Substitutions in an antibody Fv against a glutaredoxin domain-containing protein

The target was a glutaredoxin domain-containing protein from Bacteroidota: MPQLELYGTDWCTKSSALRNYMQSKWIIFKDFNVEKDEAAADRVRALYDGKLKFPTVKYGEQFLKNPNFKELNEFLKQHGIGE

The starting Fv and first template, numbered sequentially along each chain: VH: QVQLVQSGAEVKKPGSSVKVSCKASGGSDDNDIISWVRQAPGQGLEWMGWIDPDNDLTNYAQKFQGRVIITADESSNTAYMELNSLKSEDTAVYYCAKKRNSIDIEDETDFHNALLIWGQGTMVTVSS VL: DIVLTQTPLSLPVSLGDQASISCRSSQSLLNSDGNTFFHWYLQKPGQSPKLLIYKVSNRLSGVPDRFSGSGSGTDFTLKISRVEAEDLGVYFCSQSYSADTITFGAGTKLELK

Modelled complex:
Amino acid sequence: MPQLELYGTDWCTKSSALRNYMQSKWIIFKDFNVEKDEAAADRVRALYDGKLKFPTVKYGEQFLKNPNFKELNEFLKQHGIGE
Amino acid sequence: QVQLVQSGAEVKKPGSSVKVSCKASGGSDDNDIISWVRQAPGQGLEWMGWIDPDNDLTNYAQKFQGRVIITADESSNTAYMELNSLKSEDTAVYYCAKKRNSIDIEDETDFHNALLIWGQGTMVTVSS
Amino acid sequence: DIVLTQTPLSLPVSLGDQASISCRSSQSLLNSDGNTFFHWYLQKPGQSPKLLIYKVSNRLSGVPDRFSGSGSGTDFTLKISRVEAEDLGVYFCSQSYSADTITFGAGTKLELK
């Protein structure tokens, strides 16, 4: 069963917003810092033709590029994550 | 090519409120974070807060907490800053400003969160 | 809050002079990922502030190479190798260390003697 993943940085406002939002909803996810974790950065580059774009939310083979909270909630619901 | 165009100057009485608008034009991305910064005459820059228009998420500087309300209208690409309970020391030029959208960054070395684009400023005068 | 202290507050110069402006932070601005989100802005008379240098030393496109930024941790410097009339105005340092807040130094007015 895949695990929900967030790829971002500590200083990116959009990354922080998604992280704080999911934490406040008690959603279980792995939090990857693409500046500290080169393997995580490479996984993101594989999604975007070698470009490092964040934040990215990933579940299995599906991913969202810089989602807002509405898009995130739809993605979570689609995959039966959270309430 | 992106421009931030603000509403015109205002003269207000103490105790009243002001609402300044900031419209983004000439650009492709209307979901950027908008900051508000003020400058009293002859003084420095003072950050007031920001809004994430996409999520209606706001963050206010502690000094303005409880007096400032920042909102956005995504359909018109316009952000608003409302300052309540005006005092004479609130006389200032009010700027909106935005940083580069992270989703458009192609090179990690260009990635920054500095305020890149500034509106022309809106003079608000508070006098009795 | 992170406090930025600029010195000097007023810098009288003649055209062609070298100018140097210092900014000191109340705490290190070195982020855990190695970034230093420290920036310089110029506000020319009658204009909005404009970004000059981002992340300590990176000149924004169109900024002349006579401007250079340097520093690390808590101590930062902006230098202008040969001041021109268009360089006059007020220089502000700024930090955005945290994603959530921004602060500015008090400003340094670069003006003719």

All complexes were modeled and all binding outcomes predicted from them, with nothing measured.

Mutant 1. VH D52K, VL D33A and VL F37L, applied together, yielded a binder predicted to be looser. In the template, VH D52 formed a salt bridge with target K14, VL D33 lay against target E35 and K36, and VL F37 against target W11. The mutant could not be placed reliably. Facing one lysine with another was a plausible cause, though not an isolated one, and the template was kept.

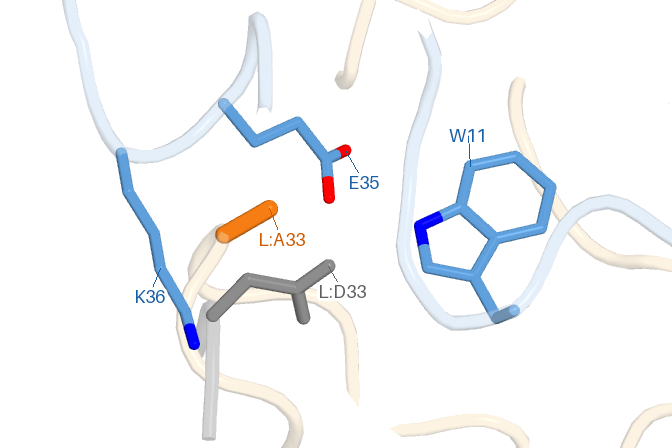
VL D33A laid onto the earlier pose near target W11, E35 and K36, with the old side chain gray, the new one orange and target residues blue. These views use one predicted model apiece and draw its polar contacts as dashes; the text follows the consensus of the predictions, so the two can differ.

Mutant 2. Introduced into the template, VH F111V and VL N35R compromised the predicted affinity. VH F111 had rested on target W11 and F54, and VL N35 had hydrogen-bonded to target E35. No dependable pose emerged to show new contacts. Valine may have covered the aromatic pair poorly, or arginine may have been too long for its site. Neither was retained.

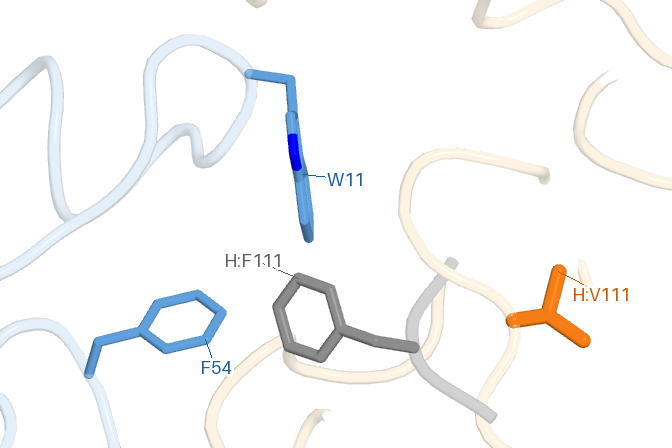
VH F111V beside target W11 and F54.

Mutant 3. Where VH I103V and VH E108P were made, the modeled affinity was roughly preserved. VH I103 had touched target K65 and N66; valine stayed on N66 and paired its backbone with that of target F54. Proline gave up marginal contacts with target R45 and L52, while VH F111 left target W11 and F54. Gains and losses apparently balanced, and the template stood.

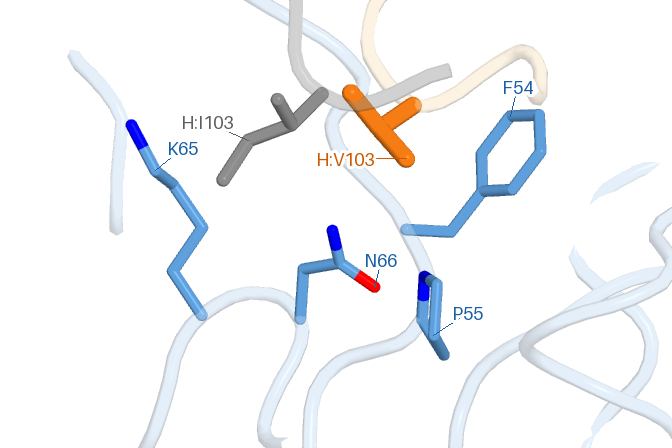
VH I103V with target F54, P55, K65 and N66.

Mutant 4. For predicted binding, VH L57V, VH F111W and VL D33Y were about neutral. VH V57 settled on target F69, and VH W111 extended the phenylalanine's contacts to target E35 and L52. VL Y33 removed a negative charge beside target E35 and hydrogen-bonded to the backbone of target E35, K36 and D37. The contacts did not explain the absence of a gain, and the template was unchanged.

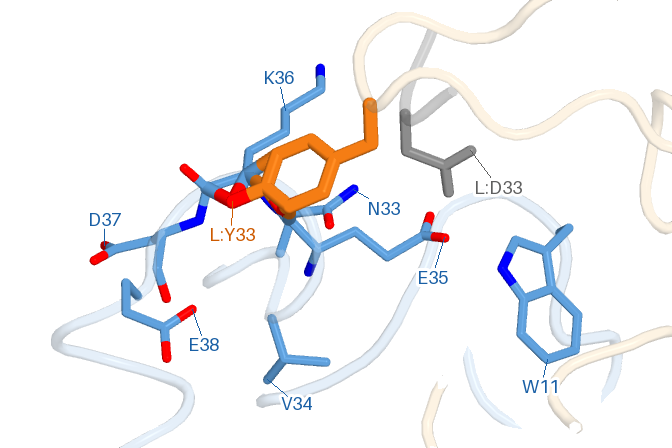
VL D33Y near target W11 and the stretch from N33 to E38.

Mutant 5. The bottom line on VH D54H and VL N31E was improved predicted binding. VH D54 had hydrogen-bonded to target N68; histidine lay against target P67 and N68 and bonded to the backbone of N66 and N68. VL position 31 had no persistent contact either way, and VH I103 left target K65 and N66. The ring's fit against the target backbone offered a possible explanation, but it was not tested alone. This mutant became the template.

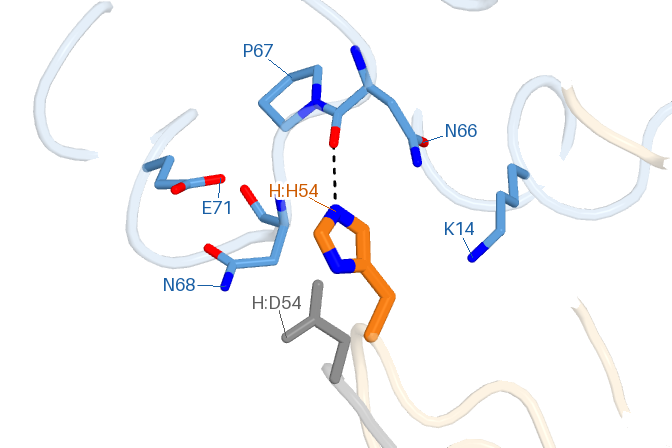
VH D54H with target K14, N66, P67, N68 and E71.

Mutant 6. VH S102W, VL D33E and the reversion VL E31N, applied to that template, yielded a binder computed to be tighter. Where VH S102 had made no lasting contact, tryptophan spread over target W11, C12, F54 and P55, a largely nonpolar patch suited to a broad ring. The longer VL E33 hydrogen-bonded to target N33 and the backbone of target D10, although its charge sat near the acidic D10 and E35. VL N31 grazed target W11, and VH H54 lost its bonds to the target backbone. All three substitutions were carried forward.

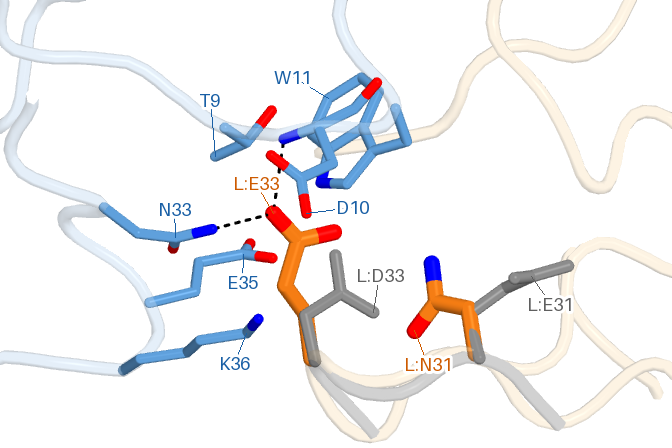
VL D33E and VL E31N near target D10, W11, N33, E35 and K36, with the old binder laid onto the new pose.

Mutant 7. Introduced together, VH N101E and VH I103H gave an improved predicted affinity. VH N101 had lacked a stable partner, whereas glutamate lay against the oppositely charged target K14. VH position 103 moved from target K53, K65 and N66 to W11, C12 and F54, pairing backbones with F54, and VH W102 gained target Y48 and K65. Valine had made the same backbone bond in mutant 3 without a net gain, so ring packing or charge complementarity may have mattered too. The pair entered the template.

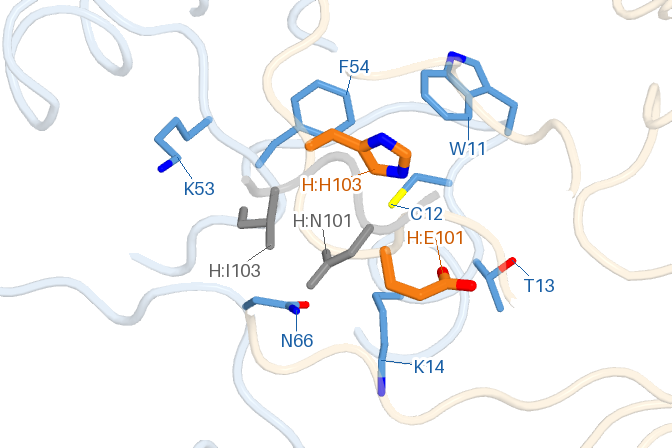
VH I103H and VH N101E with target W11, C12, K14, K53, F54 and N66.

Mutant 8. Where VH I33H and VH D104A were made, the expected affinity slipped. VH I33 had covered target T13 and K14, but histidine reached only T13, and alanine lost the contact of VH D104 with target K53. VH W102 and H103 also shed some packing, which renewed contacts from VH F111 apparently did not offset. Removing an acid beside a lysine may have contributed. Both substitutions were dropped.

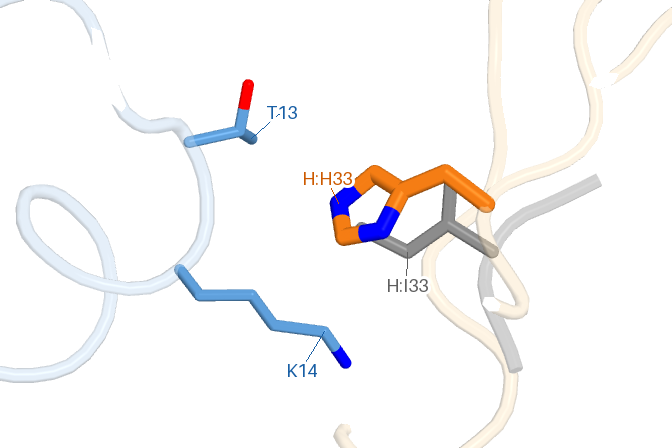
VH I33H beside target T13 and K14.

Mutant 9. For binding to the target, VL F37L and VL Y97S were predicted to be beneficial. Leucine kept the phenylalanine's contact with target W11, and serine brushed that ring where tyrosine had made no consistent contact. VH N113 gained a hydrogen bond to the backbone of target W11. Smaller side chains may have let the tryptophan seat better between VH and VL. This mutant became the template, which also suggested that VL F37L had not been the main problem in mutant 1.

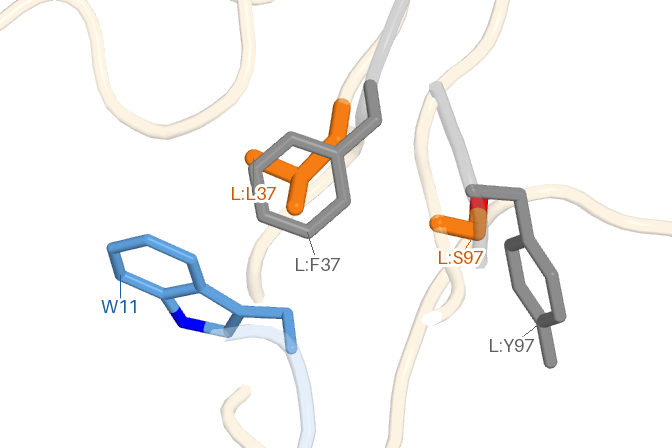
VL F37L and VL Y97S with target W11.

Mutant 10. The verdict on VH D52P, VL L37G and VL S98P was much poorer predicted binding. VH P52 lost the salt bridge to target K14 and merely skimmed target A17. VL G37 and P98 both lost touch with target W11, and VH N55 and L57 gave up contacts at target N68 and F69. Lost charge, lost packing and the backbone constraints of proline were all possible causes. The template was kept.

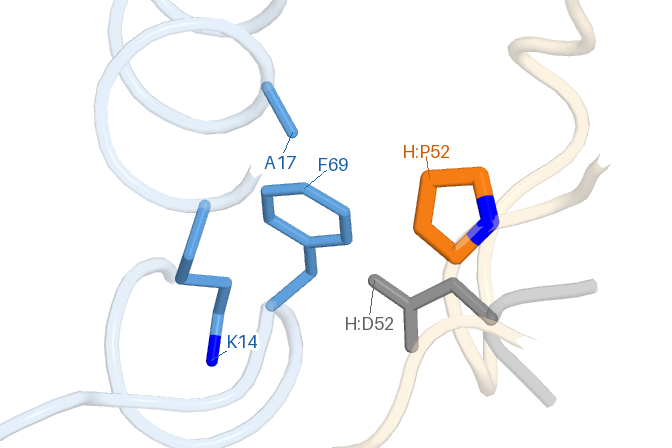
VH D52P with target K14, A17 and F69.

Mutant 11. VH D30Q and VL N31E, applied to the template, yielded a looser binder in the prediction. The original residues had only grazed target N66 and W11, respectively, and their replacements found no regular partner. The cost seemed indirect: VH D32 lost its salt bridge to target K14, and VL S32 and E33 lost hydrogen bonds to target K36 and D10. VL N31E had accompanied a gain in mutant 5, so it could not simply be blamed. Neither was adopted.

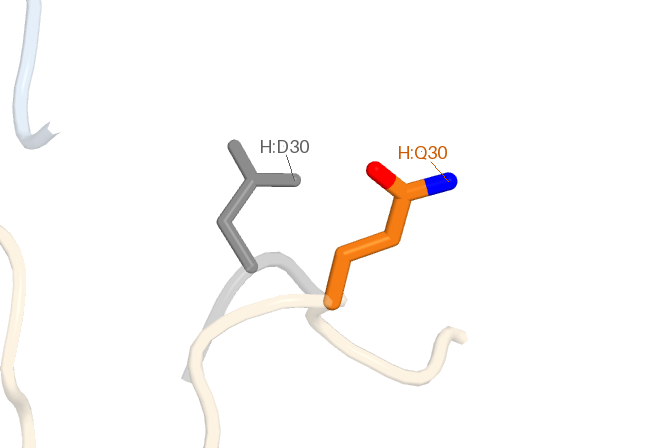
VH D30Q, with the old binder laid onto the new pose and no target residue near enough to draw.

Mutant 12. Introduced into the template, VH E101I and VL N35K severely compromised the computed affinity. Isoleucine lost the glutamate's contact with target K14, and the VH D32 salt bridge to that lysine also disappeared. VL K35 turned a hydrogen bond with target E35 into a salt bridge, but VL A99 left target W11. The new ion pair seemingly could not make up for these losses, and the mutant was set aside.

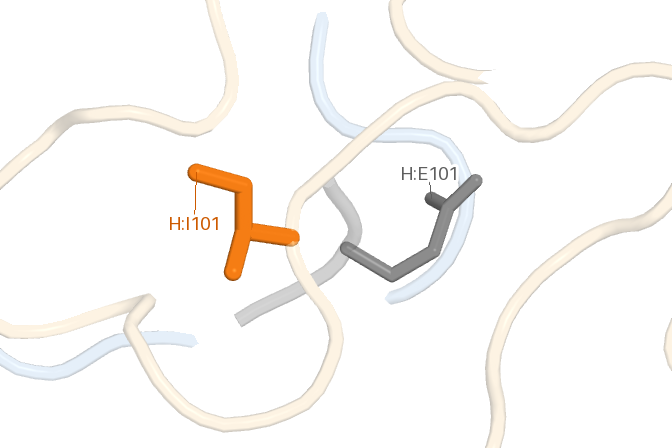
VH E101I, with the old binder laid onto the new pose and no target residue within drawing range.

Mutant 13. Where VH H103L, VH D104W and VL E33Q were made, the predicted affinity fell steeply. VH L103 lay on target K65, abandoning the histidine's site at target W11, C12 and F54 and its backbone bond. VH W104 did not hold target K53, and VL Q33 retained only packing against target K36. Any relief from neutralizing VL E33 beside the target's acids was apparently outweighed. The template stood.

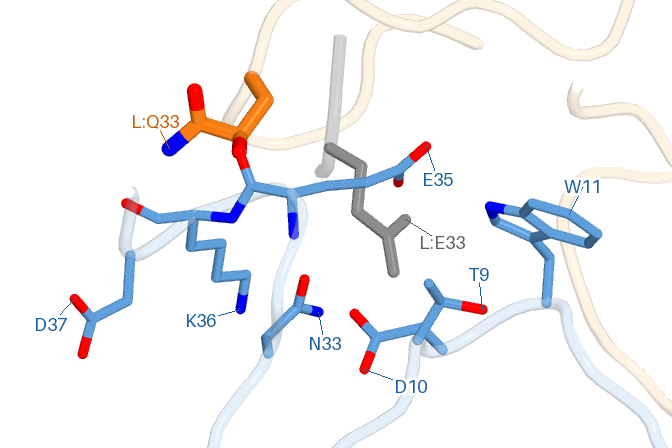
VL E33Q with target D10, W11, N33, E35 and K36.

Mutant 14. For modeled binding, VH W102Y, VH H103I and VH D104E were strongly detrimental. VH W102 had spanned target Y48, K53, F54, P55, K65 and N66, whereas tyrosine reached only F54. VH I103 and E104 made no sustained contact, and VH E101 and I105 lost packing as well. This stretch of CDR-H3 appeared to work as a unit, dependent on shape as well as chemical class. None of the three was kept.

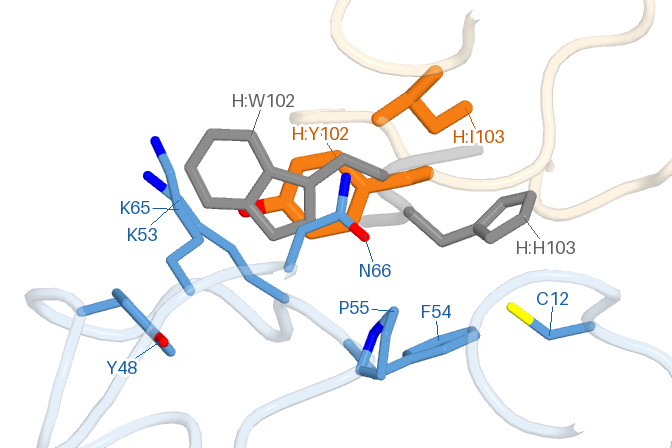
VH W102Y and VH H103I with target C12, Y48, K53, F54, P55, K65 and N66.

Mutant 15. The bottom line on VH I105M and VL S98T was far poorer predicted binding. Methionine kept target E35, L52 and F54 and added a backbone bond to L52, but lost the isoleucine's contact with target W11. VL T98 grazed that tryptophan as serine had. The VH D32 salt bridge to target K14 and the VL E33 bond to target D10 also vanished. Branched isoleucine may have fitted better, though the contacts only partly explained so large a drop. The template was retained.

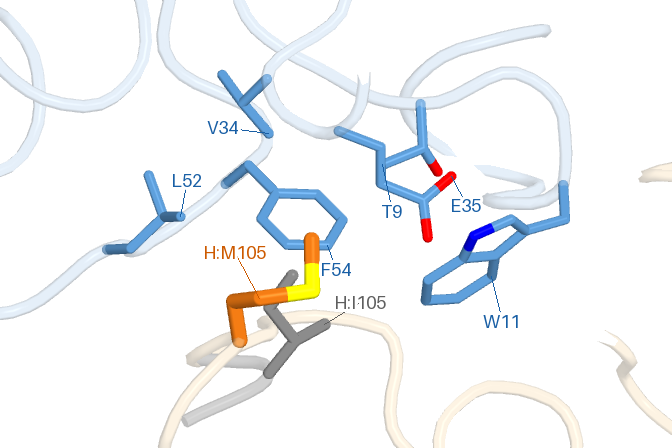
VH I105M with target W11, E35, L52 and F54.

Mutant 16. VH H103F and VL S97D, applied together, yielded a binder expected to be much looser. Phenylalanine left target W11, C12 and F54 for K53, K65 and N66, where isoleucine had once sat, and VL D97 lost the serine's light touch on target W11. The pose shifted: VH E106 and E108 formed salt bridges to target K51 and R45, while VH D32 and E101 left target K14. Aromaticity alone seemed insufficient to replace the smaller, polar histidine. The substitutions were discarded.

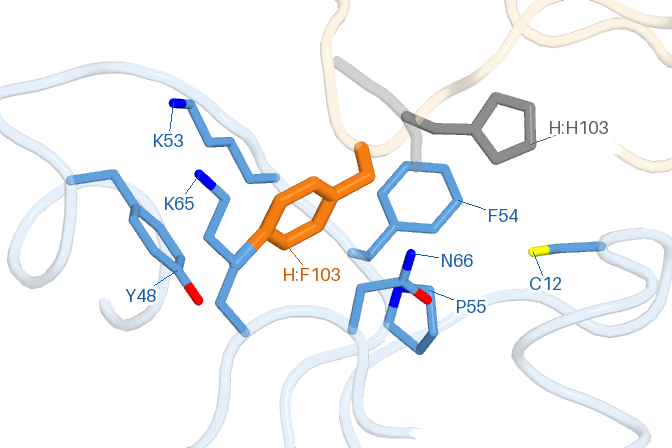
VH H103F with target C12, K53, F54, K65 and N66.

The best design was mutant 9, with a confidently modeled interface and far better predicted binding than the start. It carried VH D54H, N101E, S102W and I103H, and VL D33E, F37L and Y97S: VH: QVQLVQSGAEVKKPGSSVKVSCKASGGSDDNDIISWVRQAPGQGLEWMGWIDPHNDLTNYAQKFQGRVIITADESSNTAYMELNSLKSEDTAVYYCAKKREWHDIEDETDFHNALLIWGQGTMVTVSS VL: DIVLTQTPLSLPVSLGDQASISCRSSQSLLNSEGNTLFHWYLQKPGQSPKLLIYKVSNRLSGVPDRFSGSGSGTDFTLKISRVEAEDLGVYFCSQSSSADTITFGAGTKLELK

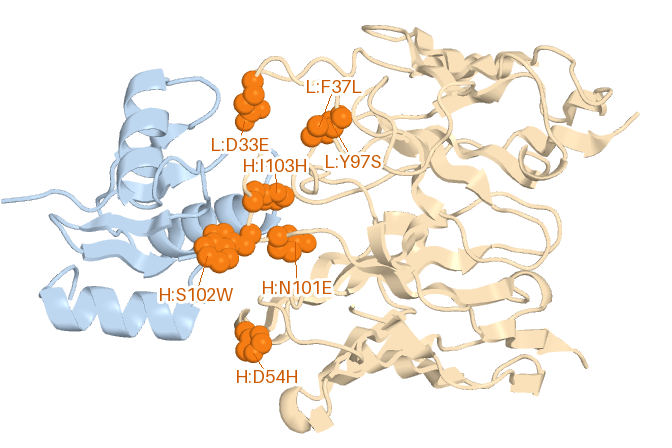
The whole final complex, with the target pale blue, the binder pale orange and side chains that differ from the start as orange spheres.

The predictions favored a CDR-H3 fitted around target W11 and F54, with a broad tryptophan at VH 102, histidine at VH 103 and branched isoleucine at VH 105. They favored acids at VH 32, 52 and 101 around target K14, and at VH 104 beside target K53. VH H54, N55 and L57 covered target N68 and F69. In VL, the preferred design had the hydrogen-bonding S32, E33 and N35 facing target D10, N33, E35 and K36, and the modestly sized VL L37 and S97 beside target W11. Because every mutant combined substitutions, these individual preferences remained inferences.

The predictions disfavored combinations that removed acids near target K14 or K53, put a long basic side chain at VL 35, stripped packing from target W11, or exchanged VH H103 for a purely hydrophobic residue. An added salt bridge or hydrogen bond did not rescue predicted binding when the contacts around target W11 and K14 were disturbed.